Designing a minibinder for a Caulobacter DUF6894 protein

The target was a DUF6894 domain-containing protein from Caulobacter.

Target sequence: MRTYHFDILSDGAAATEVAEAADDGAAVRQALLLLSEIVRDRALSNGRAITVELAVRDSEGRALWTGSASGR

Starting binder: DEDGKPVLPLDVHATIIVYARDPESPLSLEERIEAAKKEAVEGTELFKELLKGIEKELNIEIRLNMVTRIVVVQN

Structure prediction before any mutation:
Amino acid sequence: MRTYHFDILSDGAAATEVAEAADDGAAVRQALLLLSEIVRDRALSNGRAITVELAVRDSEGRALWTGSASGR
Amino acid sequence: DEDGKPVLPLDVHATIIVYARDPESPLSLEERIEAAKKEAVEGTELFKELLKGIEKELNIEIRLNMVTRIVVVQN
């Protein structure tokens, strides 16, 4: 298991989640799940626009993946 | 479904960047780029499946416009 950092920027609010995953690919799949959950939460927000940015970093701070989603 | 009322589609724009990196990899640069391309394809397919699940769960339409890029990182 390795430690990954998930940097999340949603509606101007920044957060970092720390989690373990088996490897880089597993961390990326976890990020895609997170992104989809944010899309779901915003779809339930009665038509409000969504904007989210997400980055996966390894324990050395090196970016492996970034993703962003916006919806209206 | 009891809702019955038409719901406007949710337009989702997504941009995904996969980094072709790993300075300790035994793979050549070309092989690292191909691995990143494969990861990008698999990730795109997974994300589309997850959004389809959301469409069914919430009884909405999601129109996805997705851009995926590979960034090569050396050193």
């Amino acid at each position: 298991m390795r430690t990954y950092h998930f940097d999340i920027l949603s509606d101007g609010a920044a957060a970092t989640e720390v989690a373990e995953a088996a490897d880089d690919g597993a961390a990326v799949r976890q990020a895609l799940l997170l992104l989809s959950e944010i899309v779901r939460d915003r779809a339930l927000s009665n038509g409000r626009a969504i904007t989210v940015e997400l980055a996966v970093r390894d324990s050395e701070g090196r970016a492996l993946w970034t993703g962003s989603a916006s919806g209206r | 479904d009891e809702d019955g009322k038409p719901v406007l589609p949710l337009d989702v724009h997504a941009t995904i960047i996969v980094y072709a990196r790993d300075p300790e990899s035994p793979l050549s640069l070309e092989e690292r780029i191909e691995a990143a391309k494969k990861e990008a394809v698999e990730g795109t397919e997974l994300f589309k499946e997850l959004l389809k699940g959301i469409e069914k769960e919430l009884n909405i339409e999601i129109r996805l416009n997705m851009v995926t890029r590979i960034v090569v990182v050396q050193n």

All structures and outcomes here were computed from predictions of the binding interface, and none was measured.

1. The first candidate carried L50N, on the binder's helix, where Leu50 had rested against target Leu33 and Ser36. It tied with the starting design in the prediction. Asn50 lost Leu33 but hydrogen-bonded to Ser36, perhaps a fair exchange. The starting design remained the incumbent, the best so far.

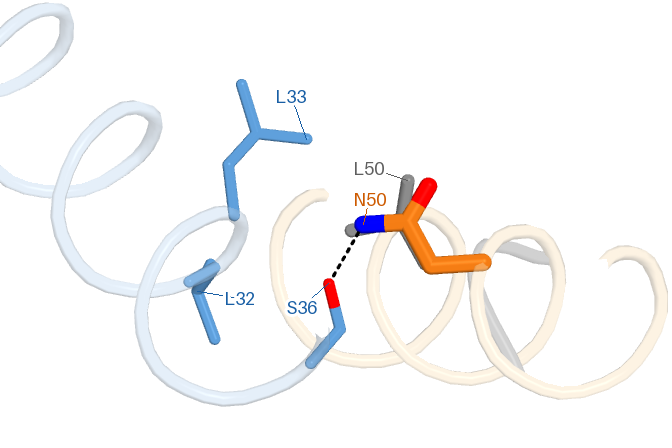
L50N near target Leu32, Leu33 and Ser36, with the old side chain gray, the new one orange and target residues blue. Dashes in these pictures mark polar contacts in a single prediction; the text goes by what most predictions agree on, which may be fewer bonds.

2. Next came D11L+I54D. Asp11, on the binder's strand, had made a backbone hydrogen bond with target Arg72, while the helix's Ile54 lay against target Ser36 and Arg40. The candidate was far inferior by the score and was dropped. No reliable complex emerged. Putting a charge in place of a packed isoleucine may have been costly, but the two mutations could not be separated.

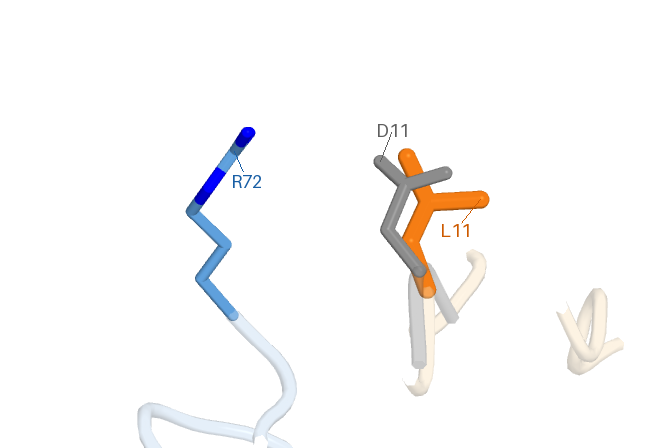
D11L beside target Arg72.

3. D11E+F47L changed the same strand position along with the helix's Phe47, which had touched target Leu32, Leu35 and Ser36. In silico, this candidate was level with the incumbent, which stayed. Glu11 kept the backbone bond, and Leu47 reached only Leu35. A smaller hydrophobic side chain apparently sufficed there.

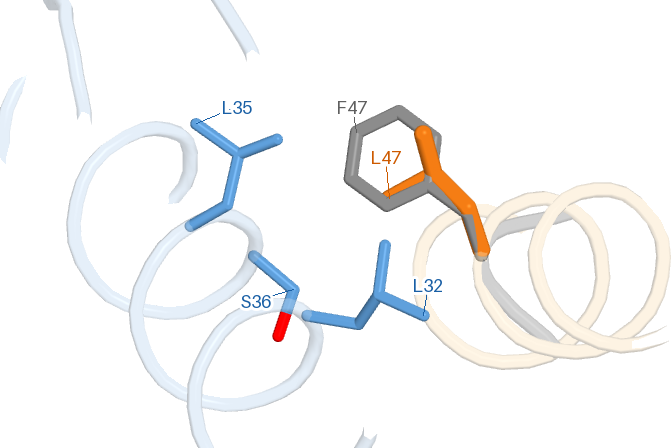
F47L facing target Leu32, Leu35 and Ser36.

4. In I17E+L50P, the binder's Ile17 had shared a backbone hydrogen bond with target Thr66, and Leu50 had met target Leu33 and Ser36. The pair came out far behind in the prediction and was discarded. The model could not place the binder with confidence. Proline probably disrupted the helix, though Glu17 may also have contributed.

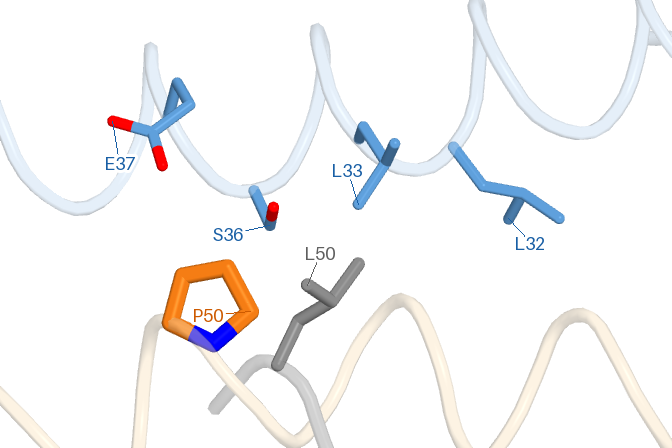
L50P near target Leu32, Leu33, Ser36 and Glu37.

5. Y19D replaced a strand tyrosine that had lain across target Ala63, Leu64, Trp65 and Thr66 and bonded to the backbone of Leu64. It outperformed the incumbent in silico and took its place. Asp19 only grazed target Arg62, but the whole binder moved. Its Asp11 now paired with target Ser70 instead of Arg72, and its His13 with Ser68 instead of Ser70, a slide of two residues. Binder Leu8 also gained target Ile50, and Leu10 gained target Val39. The benefit probably came from this new strand register more than from the aspartate's own contact.

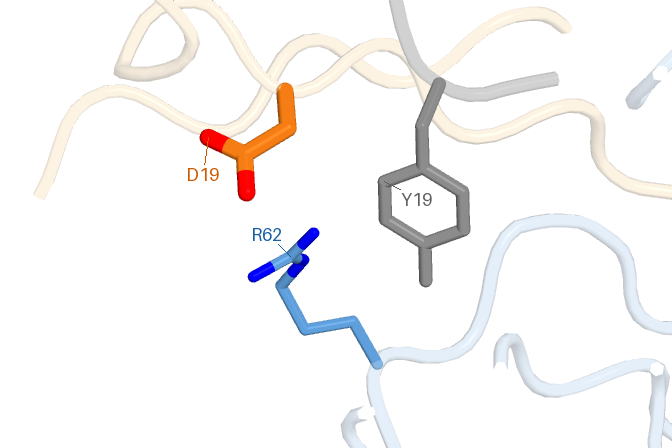
Y19D near target Arg62, with the old binder laid onto the new pose.

6. D11P+D19L altered the binder's Asp11, now backbone-bonded to target Ser70, and Asp19, at the fringe of target Arg62. This candidate underperformed badly in silico and was rejected. The binder moved again, with Leu19 meeting target Leu64 and Trp65 much as the tyrosine had, and the new contacts of Leu8 and Leu10 vanished. Pro11 no longer bonded to Ser70. Proline has no backbone NH to donate, which plausibly undid the register.

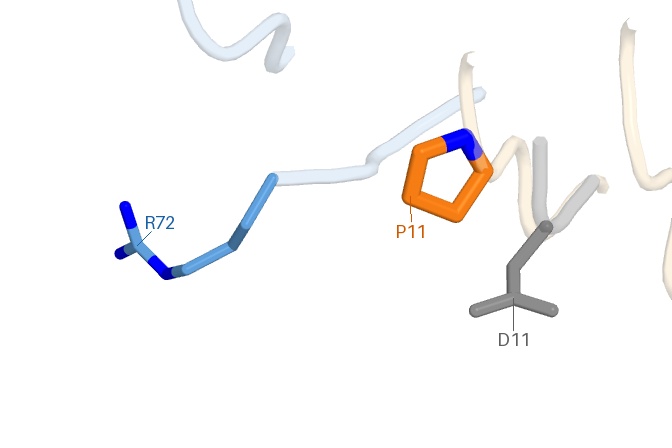
D11P near target Arg72, with the old binder laid onto the new pose.

7. H13Y+G43A combined a strand position, backbone-bonded to target Ser68, with a helix glycine that had brushed target Leu32. The result was inferior by the score, so the incumbent stood. Tyr13 kept the bond, and Ala43 lightly touched target Val28 and Leu32. Binder Asp19 gained a salt bridge to target Arg62, while binder Glu39 lost target Val28. The added bulk may have nudged the helix, but the contacts did not settle the cause.

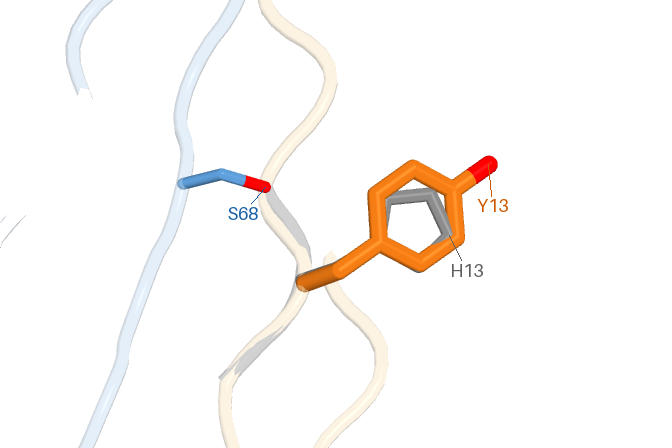
H13Y beside target Ser68.

8. L46G+E57Q changed two binder helix residues. Leu46 had leaned on target Arg29, and Glu57 had formed a salt bridge with target Arg40. The prediction put this candidate far behind, and it was set aside. Gly46 made no lasting contact, Gln57 hardly reached Arg40, and binder Glu39 lost target Val28. Lost packing, lost charge and glycine's tendency to loosen a helix could each have mattered.

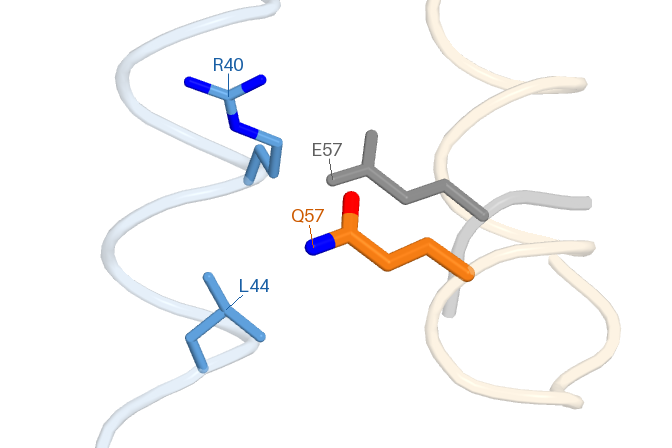
E57Q near target Arg40 and Leu44.

9. With L8F+A14G, the changes fell on the binder's strand, where Leu8 had touched target Ile50 and Ala14 had sat against target Trp65. The candidate underperformed in silico and was not kept. Phe8 reached both Ile50 and Val39 of the target, whereas Gly14 only skimmed Trp65, Thr66 and Gly67. Any benefit from the ring may have been outweighed by a looser, less well packed strand.

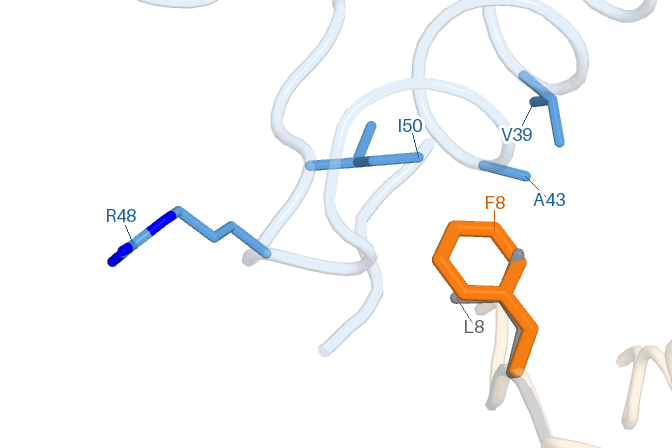
L8F among target Val39, Ala43, Arg48 and Ile50.

10. E39Q removed the charge from a binder helix residue that had rested on target Val28. By the score, nothing much changed, and the incumbent stayed. Gln39 touched the same valine, suggesting that this contact did not depend on charge.

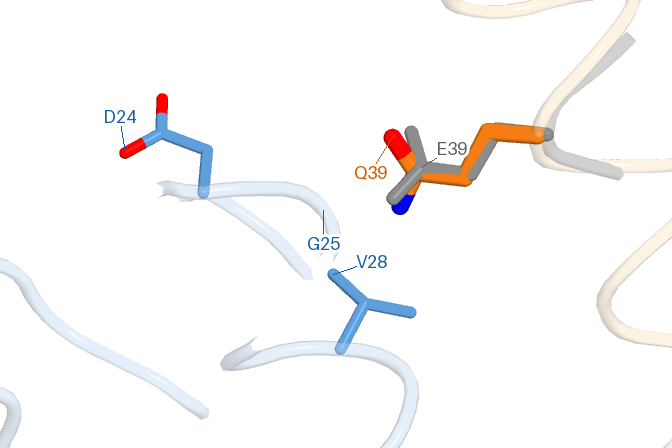
E39Q near target Asp24, Gly25 and Val28.

11. L10I+L50F exchanged the strand's Leu10, against target Val39, and the helix's Leu50, against target Leu33 and Ser36. It drew level in the prediction and was not adopted. Ile10 kept Val39, Phe50 added target Leu32, and binder Leu51 picked up Ser36. With asparagine and phenylalanine both tolerated, position 50 seemed fairly indifferent to side-chain size and polarity.

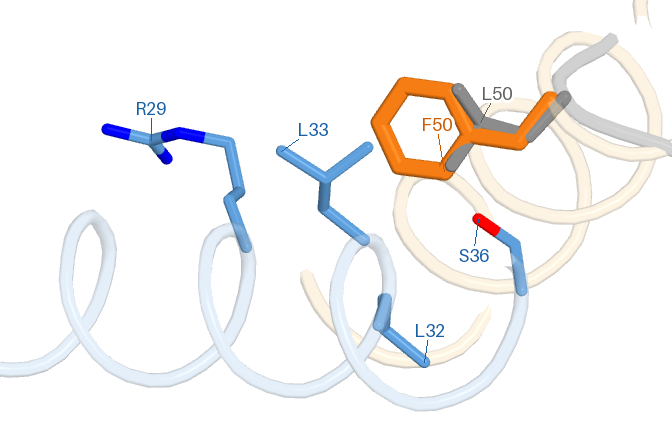
L50F near target Arg29, Leu32, Leu33 and Ser36.

12. V12N+F47R replaced the strand's Val12, which had met target Ala69, and the helix's Phe47, which had covered target Leu32, Leu35 and Ser36. This candidate was far inferior by the score and was dropped. Its placement on the target was uncertain. Both mutations put polar groups against largely hydrophobic surface, so either could have been responsible.

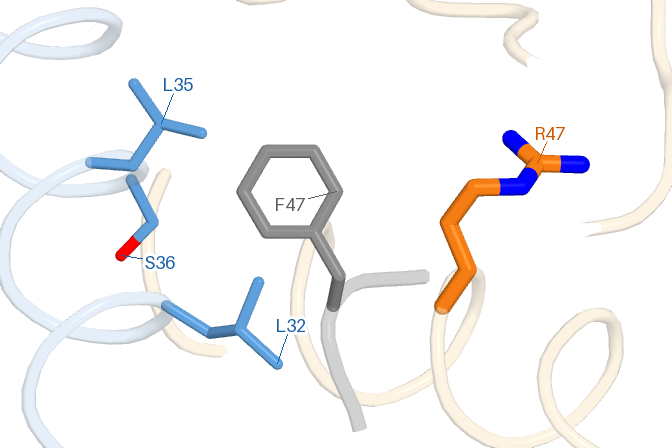
F47R facing target Leu32, Leu35 and Ser36, with the variant laid onto the earlier design's pose.

13. V12P changed only the binder's valine beside target Ala69. It came out far behind in the prediction, leaving the incumbent in place. No dependable binding pose remained. Position 12 lay between two residues bonded to the target's backbone, and proline's constrained ring probably distorted that stretch of strand.

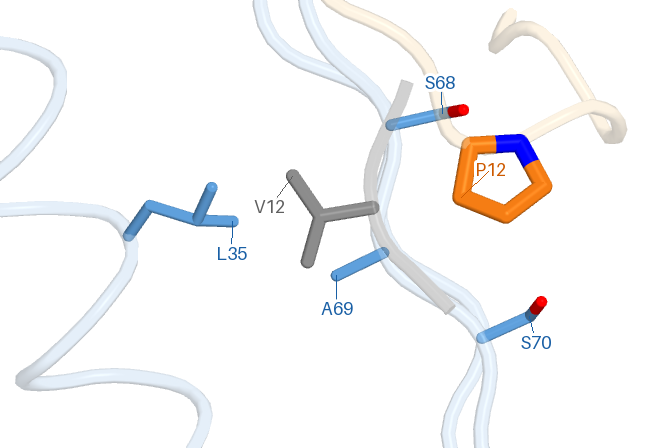
V12P near target Leu35, Ser68, Ala69 and Ser70, with the variant laid onto the earlier design's pose.

14. In P9D+D11E, the strand's Pro9 had only grazed target Ser70, Gly71 and Arg72, and Asp11 had bonded to the backbone of Ser70. The candidate was superior by the score and became the incumbent. Asp9 made a new backbone hydrogen bond with Arg72, Glu11 kept Ser70, and binder Leu8 gained Gly71 and Arg72. Replacing proline likely let the strand pairing run further, although neither mutation was tested alone.

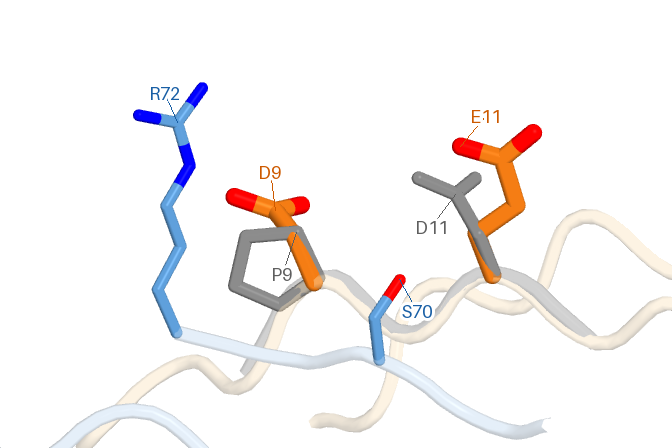
P9D+D11E alongside target Ser70 and Arg72.

15. A14V+F47Q revisited the binder's Ala14, on target Trp65, and Phe47, on target Leu32, Leu35 and Ser36. It underperformed the incumbent in silico and was discarded. Val14 still met Trp65, while Gln47 hydrogen-bonded to Ser36 but left both leucines. That loss of hydrophobic contact was a plausible cause, though crowding by the valine could not be excluded.

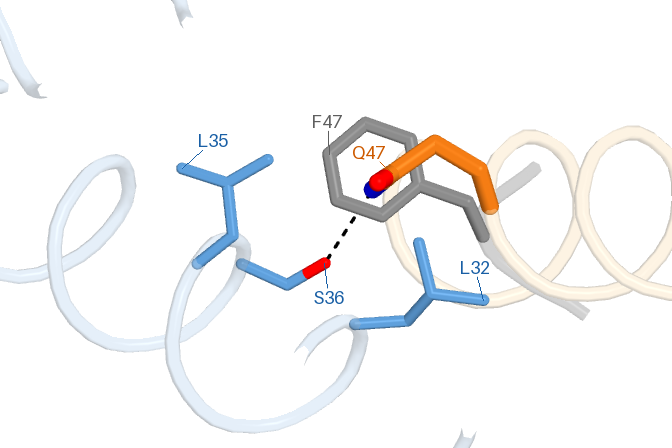
F47Q facing target Leu32, Leu35 and Ser36.

16. D1S+D19L changed the binder's first residue, which had no stable target contact, and Asp19, which in this incumbent formed a salt bridge with target Arg62. The candidate came out ahead in the prediction, and both mutations were carried forward. Ser1 still made no steady contact, and Leu19 lay against Arg62. Leucine may have suited the arginine's hydrocarbon stem, but its share of the gain was not isolated. Its success here suggested that proline had been the problem in D11P+D19L.

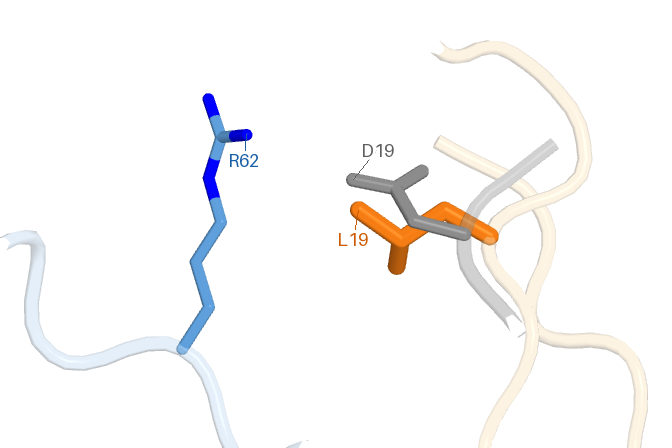
D19L beside target Arg62.

17. V7I+E11K altered the strand's Val7, scarcely in touch with target Arg72, and Glu11, backbone-bonded to target Ser70. It matched the incumbent in silico without replacing it. Both contacts persisted, and binder Glu57 and Leu58 gained packing against target Arg40. Tolerance of a reversed charge suggested that position 11 worked mainly through its backbone.

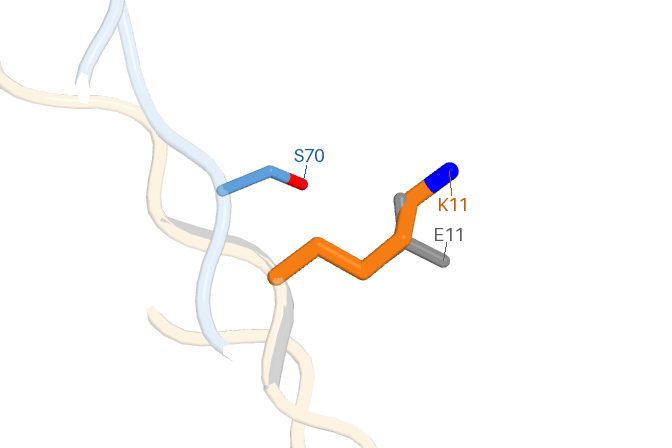
E11K beside target Ser70.

18. H13L replaced the strand histidine whose backbone had bonded to target Ser68. By the score it was far inferior, and the incumbent held. The prediction no longer settled on a trustworthy complex. Leucine could in principle make the same backbone bond, so the contacts did not explain the loss.

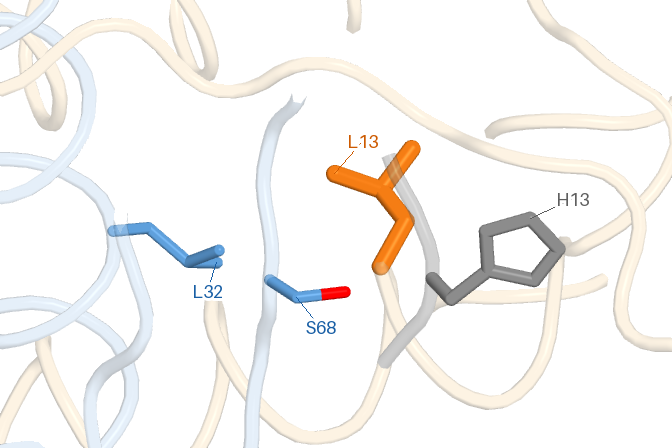
H13L near target Leu32 and Ser68, with the variant laid onto the earlier design's pose.

The best design overall was candidate 16, which differed from the start by D1S+P9D+D11E+Y19L. It came out far ahead of the start in the prediction, with a confidently modelled interface.

Final binder: SEDGKPVLDLEVHATIIVLARDPESPLSLEERIEAAKKEAVEGTELFKELLKGIEKELNIEIRLNMVTRIVVVQN

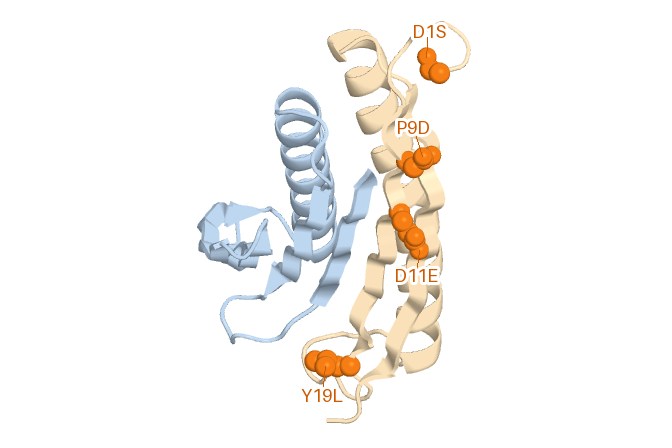
The final complex, with the target pale blue, the binder pale orange and the side chains that differ from the start as orange spheres.

For this target, the predictions favored a long strand pairing, with binder positions 9, 11, 13, 15 and 17 bonded to the backbones of target Arg72, Ser70, Ser68, Thr66 and Leu64. Position 11 accepted either charge, whereas 13 did best as histidine. Hydrophobic side chains supported the strand: Leu8 on target Ile50, Leu10 on Val39, Val12 on Ala69 and Ala14 on Trp65. At 19, aspartate in place of tyrosine brought the favored register, and the best design held it with leucine against target Arg62.

On the binder's helix, the predictions favored phenylalanine or leucine at 47, facing target Leu35, and keeping Leu46, Ile54 and Glu57 toward target Arg29, Ser36 and Arg40, although those three were changed only in combinations. Positions 39 and 50 were more forgiving. The predictions argued against proline in the paired strand and, less directly because those mutations came in pairs, against proline in the helix, glycine at 14 or 46, and polar side chains at 12, 47 or 54.